A glutamate flanked by a leucine and an alanine puts a negative charge right beside a nonpolar patch on the helical surface of the target, a coiled coil domain-containing protein from Sulfurospirillum. The binder is a nanobody of 120 residues, numbered sequentially rather than by an antibody scheme. All structures and outcomes here are computed, and none has been confirmed by experiment.

Target sequence: MSDKELYIQKIQSEINEWKAQIELFRAKASSATADAKISINNNIKAFEEKVEEGKAKLEELSKSTESTFDSMKKTFETKWEIIKTAIKDTTKKLNA

Starting nanobody: QVQLQESGGGLVQPGGSLRLSCTASESISSINIMGWYRQISGKERELVARILSSNDLTDYSDSVKGRFTITRDNTKNTVYLQMNSLKRGDTAVYYCNAKIYNSFGSENIWGQGTQVTVSS

Here is the predicted structure of the unmutated complex.
């Protein structure tokens, strides 16, 4: 398995874990009071939008060649850290 | 293919306790959600409790909140359901479930079930 393939698998696993978190946050919303439900659903939507951004960025990286992977990875990692930070912040709000 | 084995079911009096175990054939850190469902005779299978692999976020049905606790032990590839203050209405076959996400969707894997009977 190439370095590219291993890296893409690692990122995909992080995305899959976020998908699992969304499933449980939706259960939290379904059991919440009407007032709390609005806030929880807005944070879930924000979470989902960042997951979709991450998926799109990973798709771009997956199109790299052997000669372009390292440079495209550096660009990807800058955006990935922003996405991860946004998701971490949203997770704090959902767990509060 | 991940395989699940439940144990710990049995007969218990109302107010009693049981602990169910579910051991996976592969690392549970690769399974996104593990949990317990039950089928009460004459009813559809229903959620009891589930737990994320990464951060112990949990989800309980209303009927078991405060009485049941789900935990996981990654070193034993095992998920536990501690059932306290058991009621006759908790009598059911309890099934372990593992849910694995991939890029196309999700896959659910089920154990064979273990009988819990609450009777005096």
């Amino acid at each position: 398995m190439s370095d590219k393939e291993l890296y893409i698998q690692k990122i995909q696993s992080e995305i899959n874990e976020w998908k699992a978190q969304i499933e449980l946050f939706r259960a939290k919303a379904s059991s919440a009071t009407a007032d709390a439900k609005i806030s929880i659903n807005n944070n879930i939507k924000a979470f989902e939008e960042k997951v979709e951004e991450g998926k799109a960025k990973l798709e771009e990286l997956s199109k790299s060649t052997e000669s372009t992977f390292d440079s495209m990875k550096k660009t990807f990692e800058t955006k990935w850290e922003i996405i991860k930070t946004a998701i971490k912040d949203t997770t704090k709000k959902l767990n509060a | 293919q991940v395989q699940l084995q439940e144990s710990g079911g049995g007969l218990v009096q109302p107010g009693g306790s049981l602990r169910l175990s579910c051991t996976a054939s592969e690392s549970i850190s690769s399974i996104n959600i593990m949990g317990w469902y039950r089928q009460i005779s004459g009813k559809e299978r229903e959620l009891v409790a589930r737990i994320l692999s990464s951060n112990d976020l949990t989800d309980y049905s209303d009927s078991v909140k405060g009485r049941f606790t789900i935990t996981r032990d990654n070193t034993k590839n095992t998920v536990y359901l501690q059932m306290n203050s058991l009621k006759r209405g908790d009598t059911a076959v309890y099934y372990c479930n593992a849910k694995i996400y991939n890029s196309f969707g999700s896959e659910n894997i089920w154990g064979q079930g273990t009988q819990v009977t609450v009777s005096s």

That glutamate is the target's Glu23, and its neighbors are Ala20 and Leu24. The nanobody meets this surface with all three CDR loops. Every mutation is in the nanobody, and each variant is built on the running best, initially the starting design.

## Variant 1: positions 32 and 52

This variant pairs p.Asn32Glu with p.Leu52Lys. Asn32, in CDR1, only grazes the target's Asn16, Glu17 and Ala20, while Leu52, in CDR2, rests against Ala20, Gln21 and Leu24. For predicted binding, the pair makes the nanobody far inferior to the running best. No reliable complex emerges. An acid near the target's Glu17 and a charge against its nonpolar patch are both plausible liabilities.

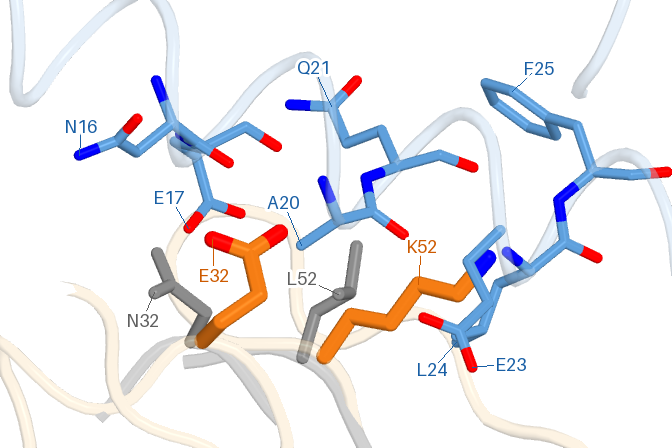
The mutations p.Leu52Lys and p.Asn32Glu are laid onto the earlier pose near target Asn16, Glu17, Ala20, Gln21 and Leu24, with old side chains gray, new ones orange and target residues blue. The close-ups each come from a single predicted structure, whose polar contacts are dashed; the text follows the consensus of the predictions, so the two can differ.

## Variant 2: position 50

The mutation p.Arg50Lys replaces a CDR2 arginine that forms a salt bridge with the target's Glu23 and lies against both Glu23 and Leu24. Modelled association deteriorates sharply, leaving no dependable pose. Lysine keeps the positive charge, so the position probably also needs arginine's reach or its flat guanidinium group, which can donate several hydrogen bonds.

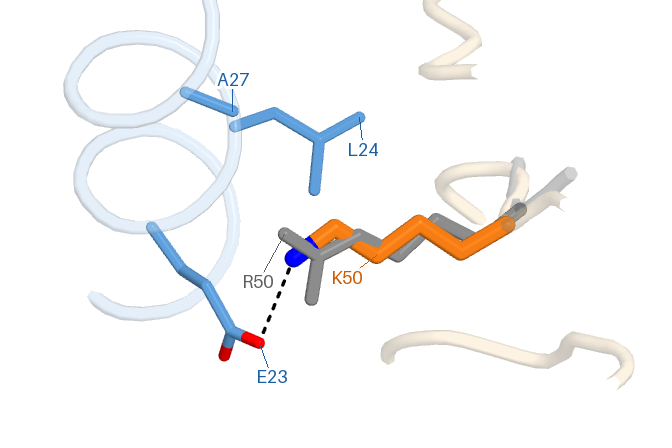
The mutation p.Arg50Lys is shown with target Glu23, Leu24 and Ala27.

## Variant 3: position 50

With p.Arg50Tyr, an aromatic ring takes the place of the same arginine beside the target's Glu23 and Leu24. This is predicted to be strongly unfavorable for binding, and the nanobody's placement becomes uncertain. Tyrosine offers bulk but cannot form a salt bridge. Taken with lysine, it suggests that arginine's charge and shape are needed together.

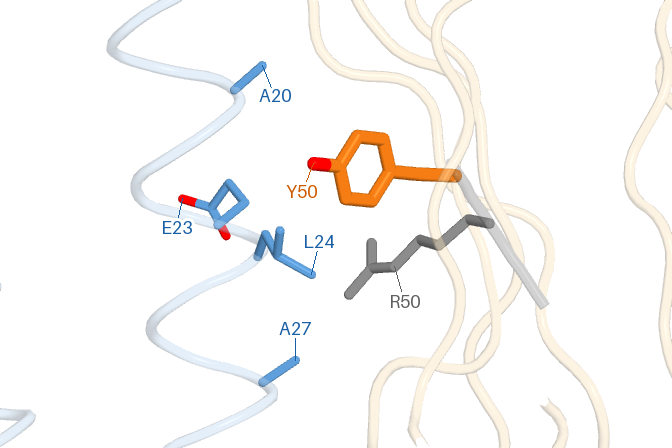
The mutation p.Arg50Tyr is shown with target Ala20, Glu23, Leu24 and Ala27.

## Variant 4: positions 99 and 102

Both p.Lys99Pro and p.Asn102Lys fall in CDR3. Lys99 makes a second salt bridge to the target's Glu23, and Asn102 has a backbone hydrogen bond with Lys19. The double mutant is expected to be much inferior to the running best. It yields no trustworthy pose. Proline removes a charge partner and constrains the loop, though this variant alone cannot separate the two mutations.

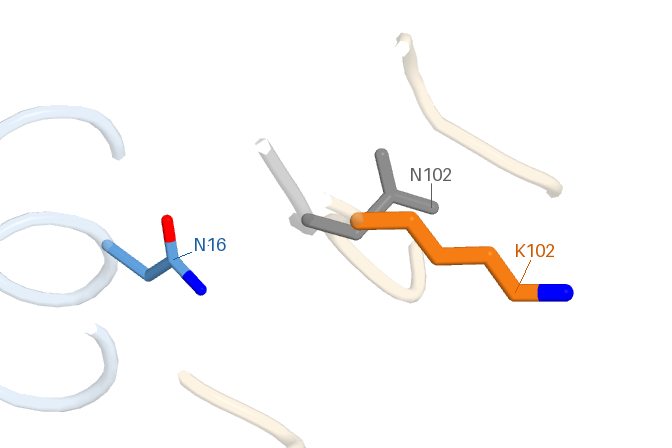
The mutation p.Asn102Lys is shown with target Asn16.

## Variant 5: positions 53 and 101

Here p.Ser53Val accompanies p.Tyr101Ile. Ser53, in CDR2, has no consistent target contact. Tyr101, in CDR3, lies across the target's Asn16, Lys19 and Ala20, with a backbone hydrogen bond to Asn16 and another hydrogen bond to Glu23. Predicted association deteriorates.

Val53 stays clear of the target. Ile101 keeps the packing and the backbone bond but loses the bond to Glu23, and the nanobody's Arg50 also loses its packing against that glutamate. The missing tyrosine hydroxyl is a likely cause, although valine may contribute.

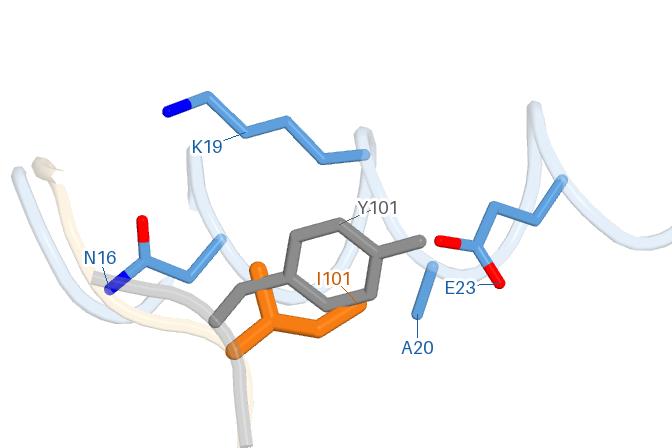
The mutation p.Tyr101Ile is shown with target Asn16, Lys19, Ala20 and Glu23.

## Variant 6: position 99

This time p.Lys99Pro comes alone, replacing the lysine that touches and pairs with the target's Glu23. It is computed to be highly unfavorable for binding, with no settled pose. Proline is therefore enough to produce a loss like that of variant 4, probably through the missing salt bridge, a distorted CDR3 backbone, or both.

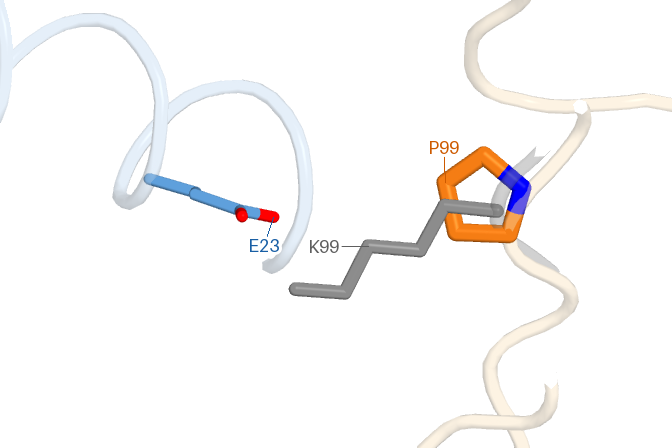
The mutation p.Lys99Pro is shown with target Glu23.

## Variant 7: positions 32 and 103

The mutations are p.Asn32Val and p.Ser103His. Both original residues sit at the rim: Asn32 brushes the target's Asn16, Glu17 and Ala20, and Ser103, in CDR3, brushes Gln12, Asn16 and Lys19. In predicted binding, the variant falls far below the running best and has no convincing pose. Such light contacts do not explain the loss, though a branched valine or bulky histidine might disturb its loop.

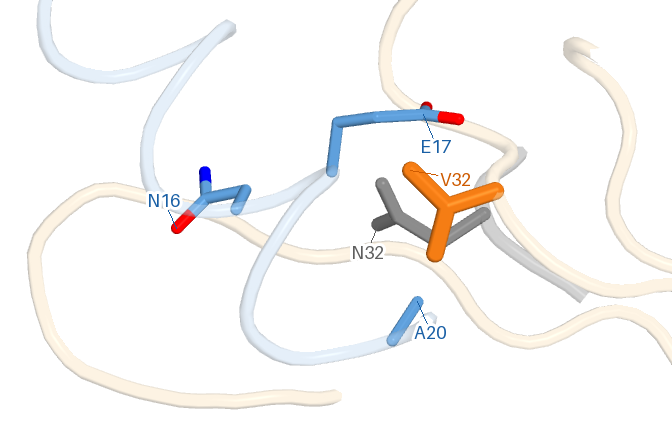
The mutation p.Asn32Val is shown with target Asn16, Glu17 and Ala20.

## Variant 8: position 52

The mutation p.Leu52Asp changes the leucine that covers the target's Ala20, Gln21 and Leu24. Modelled association deteriorates severely, and no reliable binding mode remains. Burying a carboxylate against nonpolar groups costs it its hydration. The opposite charge, lysine, also fares poorly here in a paired variant, which fits a need for a hydrophobic side chain.

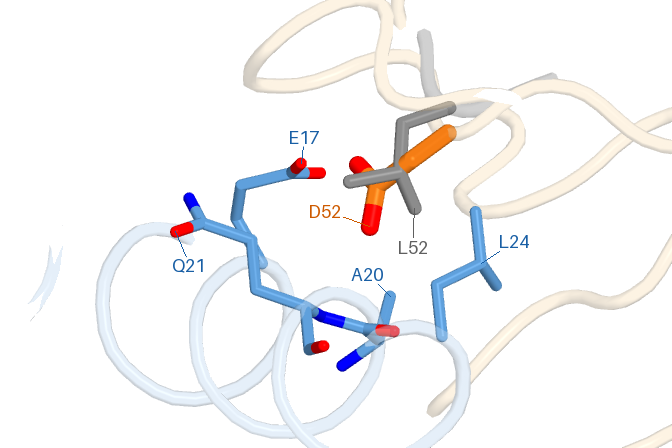
The mutation p.Leu52Asp is laid onto the earlier pose near target Glu17, Ala20, Gln21 and Leu24.

## Variant 9: position 99

With p.Lys99Arg, the lysine bridging to the target's Glu23 becomes another basic residue. The mutation is predicted to be roughly neutral for binding, and the running best keeps lysine. Arg99 preserves both the contact and the salt bridge. Unlike position 50, this position appears to accept either long, positively charged side chain.

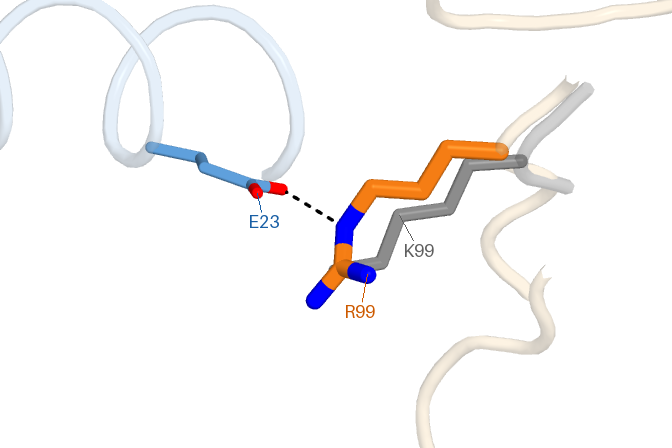
The mutation p.Lys99Arg is shown with target Glu23.

## Variant 10: positions 55 and 100

This variant combines p.Asn55Ser in CDR2 with p.Ile100Gln in CDR3. Asn55 just reaches the target's Gln21, and Ile100 makes no lasting target contact. For predicted binding, the pair makes the nanobody superior to the running best, and both mutations are carried forward. Neither new residue touches the target consistently, so contacts do not explain the gain. An effect on loop shape is possible, but neither mutation can be credited individually.

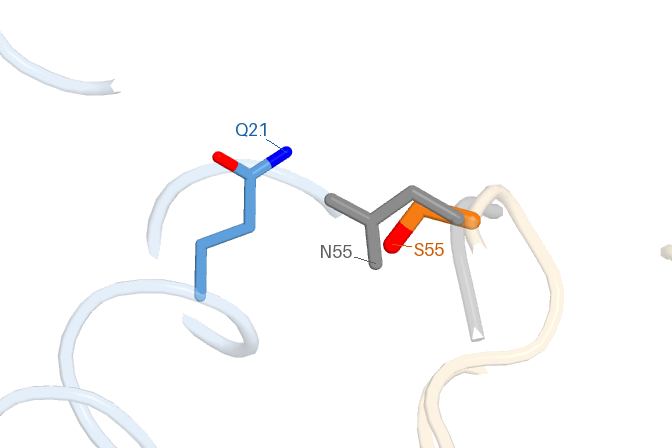
The mutation p.Asn55Ser is shown with target Gln21.

## Variant 11: position 33

The mutation p.Ile33Val removes one carbon from a CDR1 side chain nestled against the target's Ala20 and Leu24. Computed association deteriorates greatly, and the complex no longer has a dependable pose. Valine is also hydrophobic and branched, so the result suggests a close fit that needs isoleucine's full length.

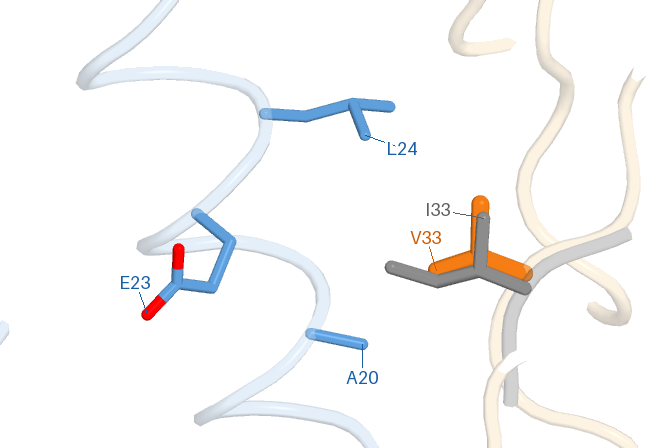
The mutation p.Ile33Val is shown with target Ala20, Glu23 and Leu24.

## Variant 12: positions 59 and 101

Here p.Asp59Ser joins p.Tyr101Lys. Asp59, in CDR2, leans on the target's Leu24, while Tyr101 spans Asn16, Lys19 and Ala20 and hydrogen bonds with Asn16 and Glu23. The combination is predicted to be very unfavorable for binding and gives no credible pose. Serine may fall short of Leu24, and lysine lacks tyrosine's broad ring, so either could be responsible.

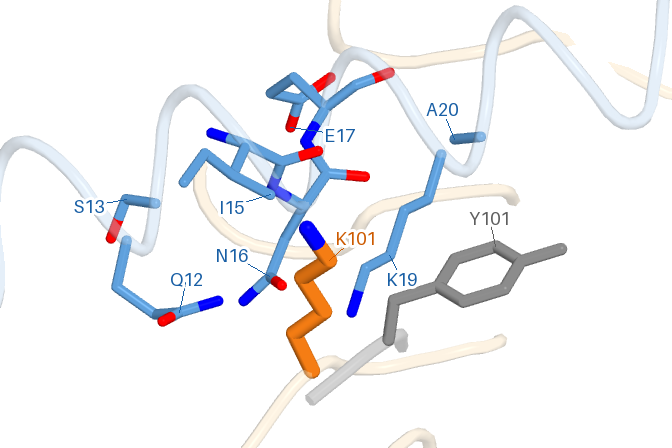
The mutation p.Tyr101Lys is laid onto the earlier pose near target residues including Asn16, Glu17, Lys19 and Ala20.

## Variant 13: positions 32 and 102

The pair is p.Asn32Ser and p.Asn102Lys. In the running best, Asn32 now sits against the target's Asn16 and Ala20, and Asn102 retains its backbone bond with Lys19. The variant is expected to bind less well than the running best. Ser32 only skims its two neighbors, whereas Lys102 keeps the backbone bond. Reduced packing at position 32 is a plausible cause, but it is not isolated.

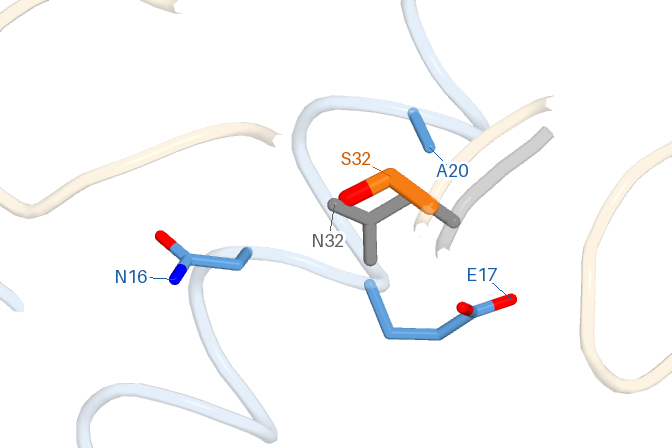
The mutation p.Asn32Ser is shown with target Asn16, Glu17 and Ala20.

## Variant 14: position 101

Now p.Tyr101Lys is made alone, replacing the tyrosine that covers the target's Asn16, Lys19 and Ala20 and bonds to Glu23. Predicted association deteriorates drastically, with no well-defined pose, so this mutation suffices for a loss like that of variant 12. Lysine could in principle pair with Glu23, but it also brings positive charge near the target's Lys19. Isoleucine's retention of a pose suggests that uncharged bulk matters here.

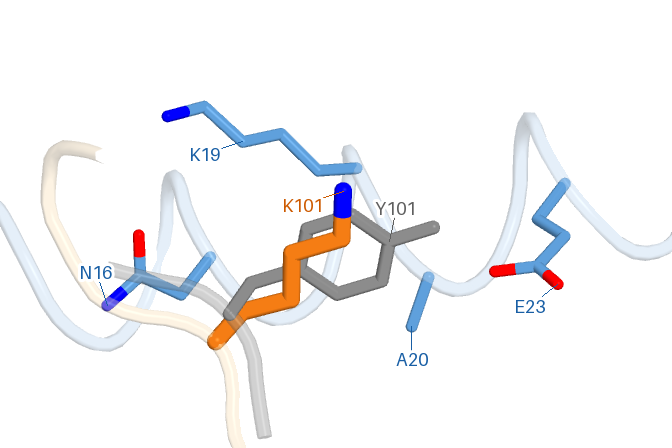
The mutation p.Tyr101Lys is laid onto the earlier pose near target Asn16, Lys19, Ala20 and Glu23.

## Variant 15: position 102

The mutation p.Asn102Arg alters the residue with a backbone hydrogen bond to the target's Lys19. It is predicted to be favorable for binding and joins the running best. Arg102 keeps that bond, and the nanobody's Ser103 gains its own backbone bond with Lys19. No new salt bridge appears, so the benefit may come from how the loop settles rather than from charge pairing.

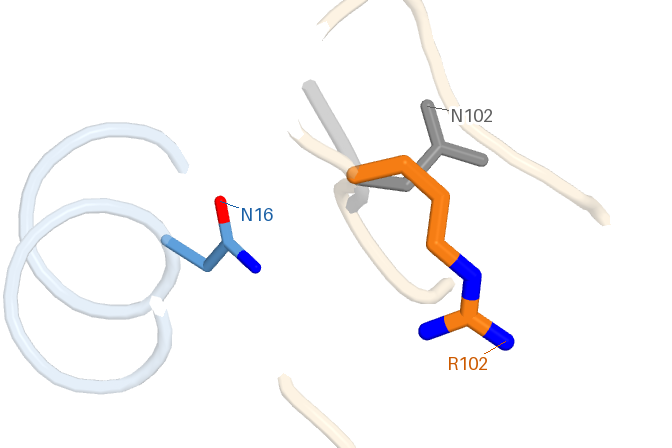
The mutation p.Asn102Arg is shown with target Asn16.

## Variant 16: positions 54 and 59

Both p.Ser54Tyr and p.Asp59Gly lie in CDR2. In the running best, Ser54 lightly touches the target's Glu17 and Gln21, and Asp59 contacts Leu24. For modelled binding, the pair makes the nanobody far inferior to the running best. Its placement is unresolved. Tyrosine may crowd the helix, while glycine removes a contacting side chain and may loosen the backbone.

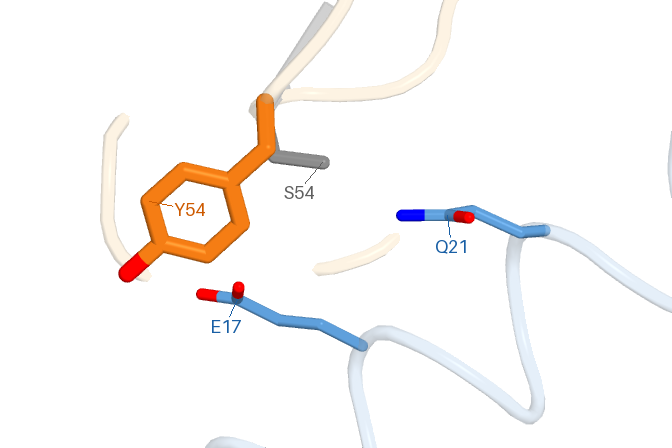
The mutation p.Ser54Tyr is laid onto the earlier pose near target Glu17 and Gln21.

## Variant 17: position 103

With p.Ser103Ala, the nanobody loses the hydroxyl of a residue that now hydrogen bonds to the target's Gln12 and has a backbone bond with Lys19. Predicted association improves, and the mutation is kept. Ala103 retains the backbone bond but gives up the one to Gln12. The contacts do not explain the gain, although a hydrogen bond at the rim may be worth little when water can replace it.

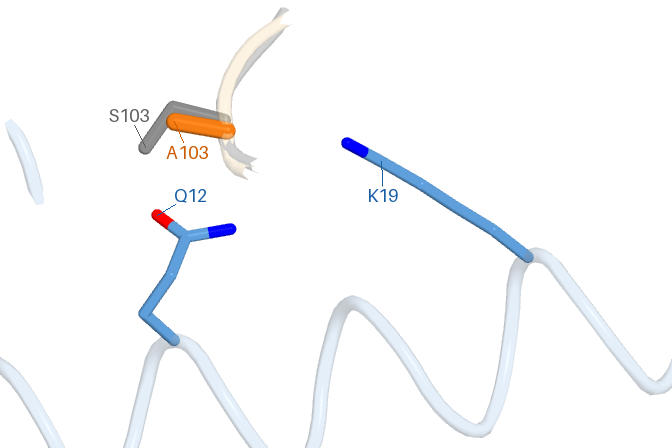
The mutation p.Ser103Ala is shown with target Gln12 and Lys19.

## The overall best design

Variant 17 is the overall best, carrying p.Asn55Ser, p.Ile100Gln, p.Asn102Arg and p.Ser103Ala. It is predicted to bind far better than the starting design, with a confidently modelled interface.

Final nanobody: QVQLQESGGGLVQPGGSLRLSCTASESISSINIMGWYRQISGKERELVARILSSSDLTDYSDSVKGRFTITRDNTKNTVYLQMNSLKRGDTAVYYCNAKQYRAFGSENIWGQGTQVTVSS

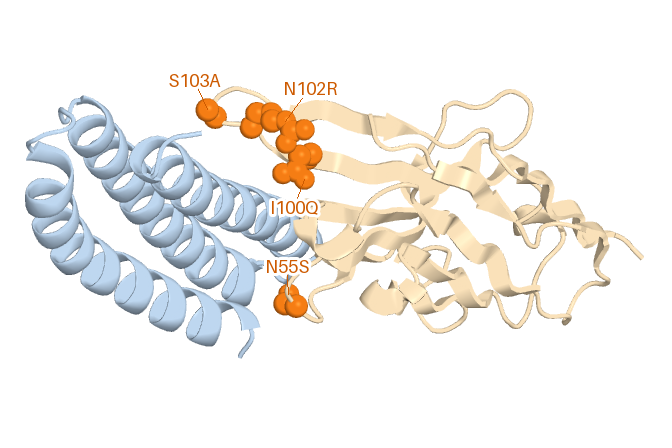
The final complex shows the target in pale blue and the nanobody in pale orange, with side chains that differ from the start as orange spheres.

## What the target wants

The predictions favor surrounding the target's Glu23 with salt bridges from binder positions 50 and 99 and a hydrogen bond from Tyr101. Position 50 prefers arginine, while position 99 takes lysine or arginine. Tyr101 also covers the target's Asn16, Lys19 and Ala20.

On the target's Ala20 and Leu24 patch, they favor closely fitting hydrophobic side chains: the binder's Ile33 and Leu52. Its Leu57 extends the contact to Phe25 but is never varied, and its Asp59 touches Leu24 but is changed only alongside other mutations.

At the edges, the final design offers the target's Glu17 hydrogen bonds from small polar residues, Asn32, Ser53 and Ser54, and engages Lys19 through backbone bonds at Arg102 and Ala103. All the predicted gains come from peripheral positions, with the core residues unchanged. The predictions argue against shortening Ile33, replacing Arg50 even with lysine, or introducing charge at position 52, proline at 99 or lysine at 101.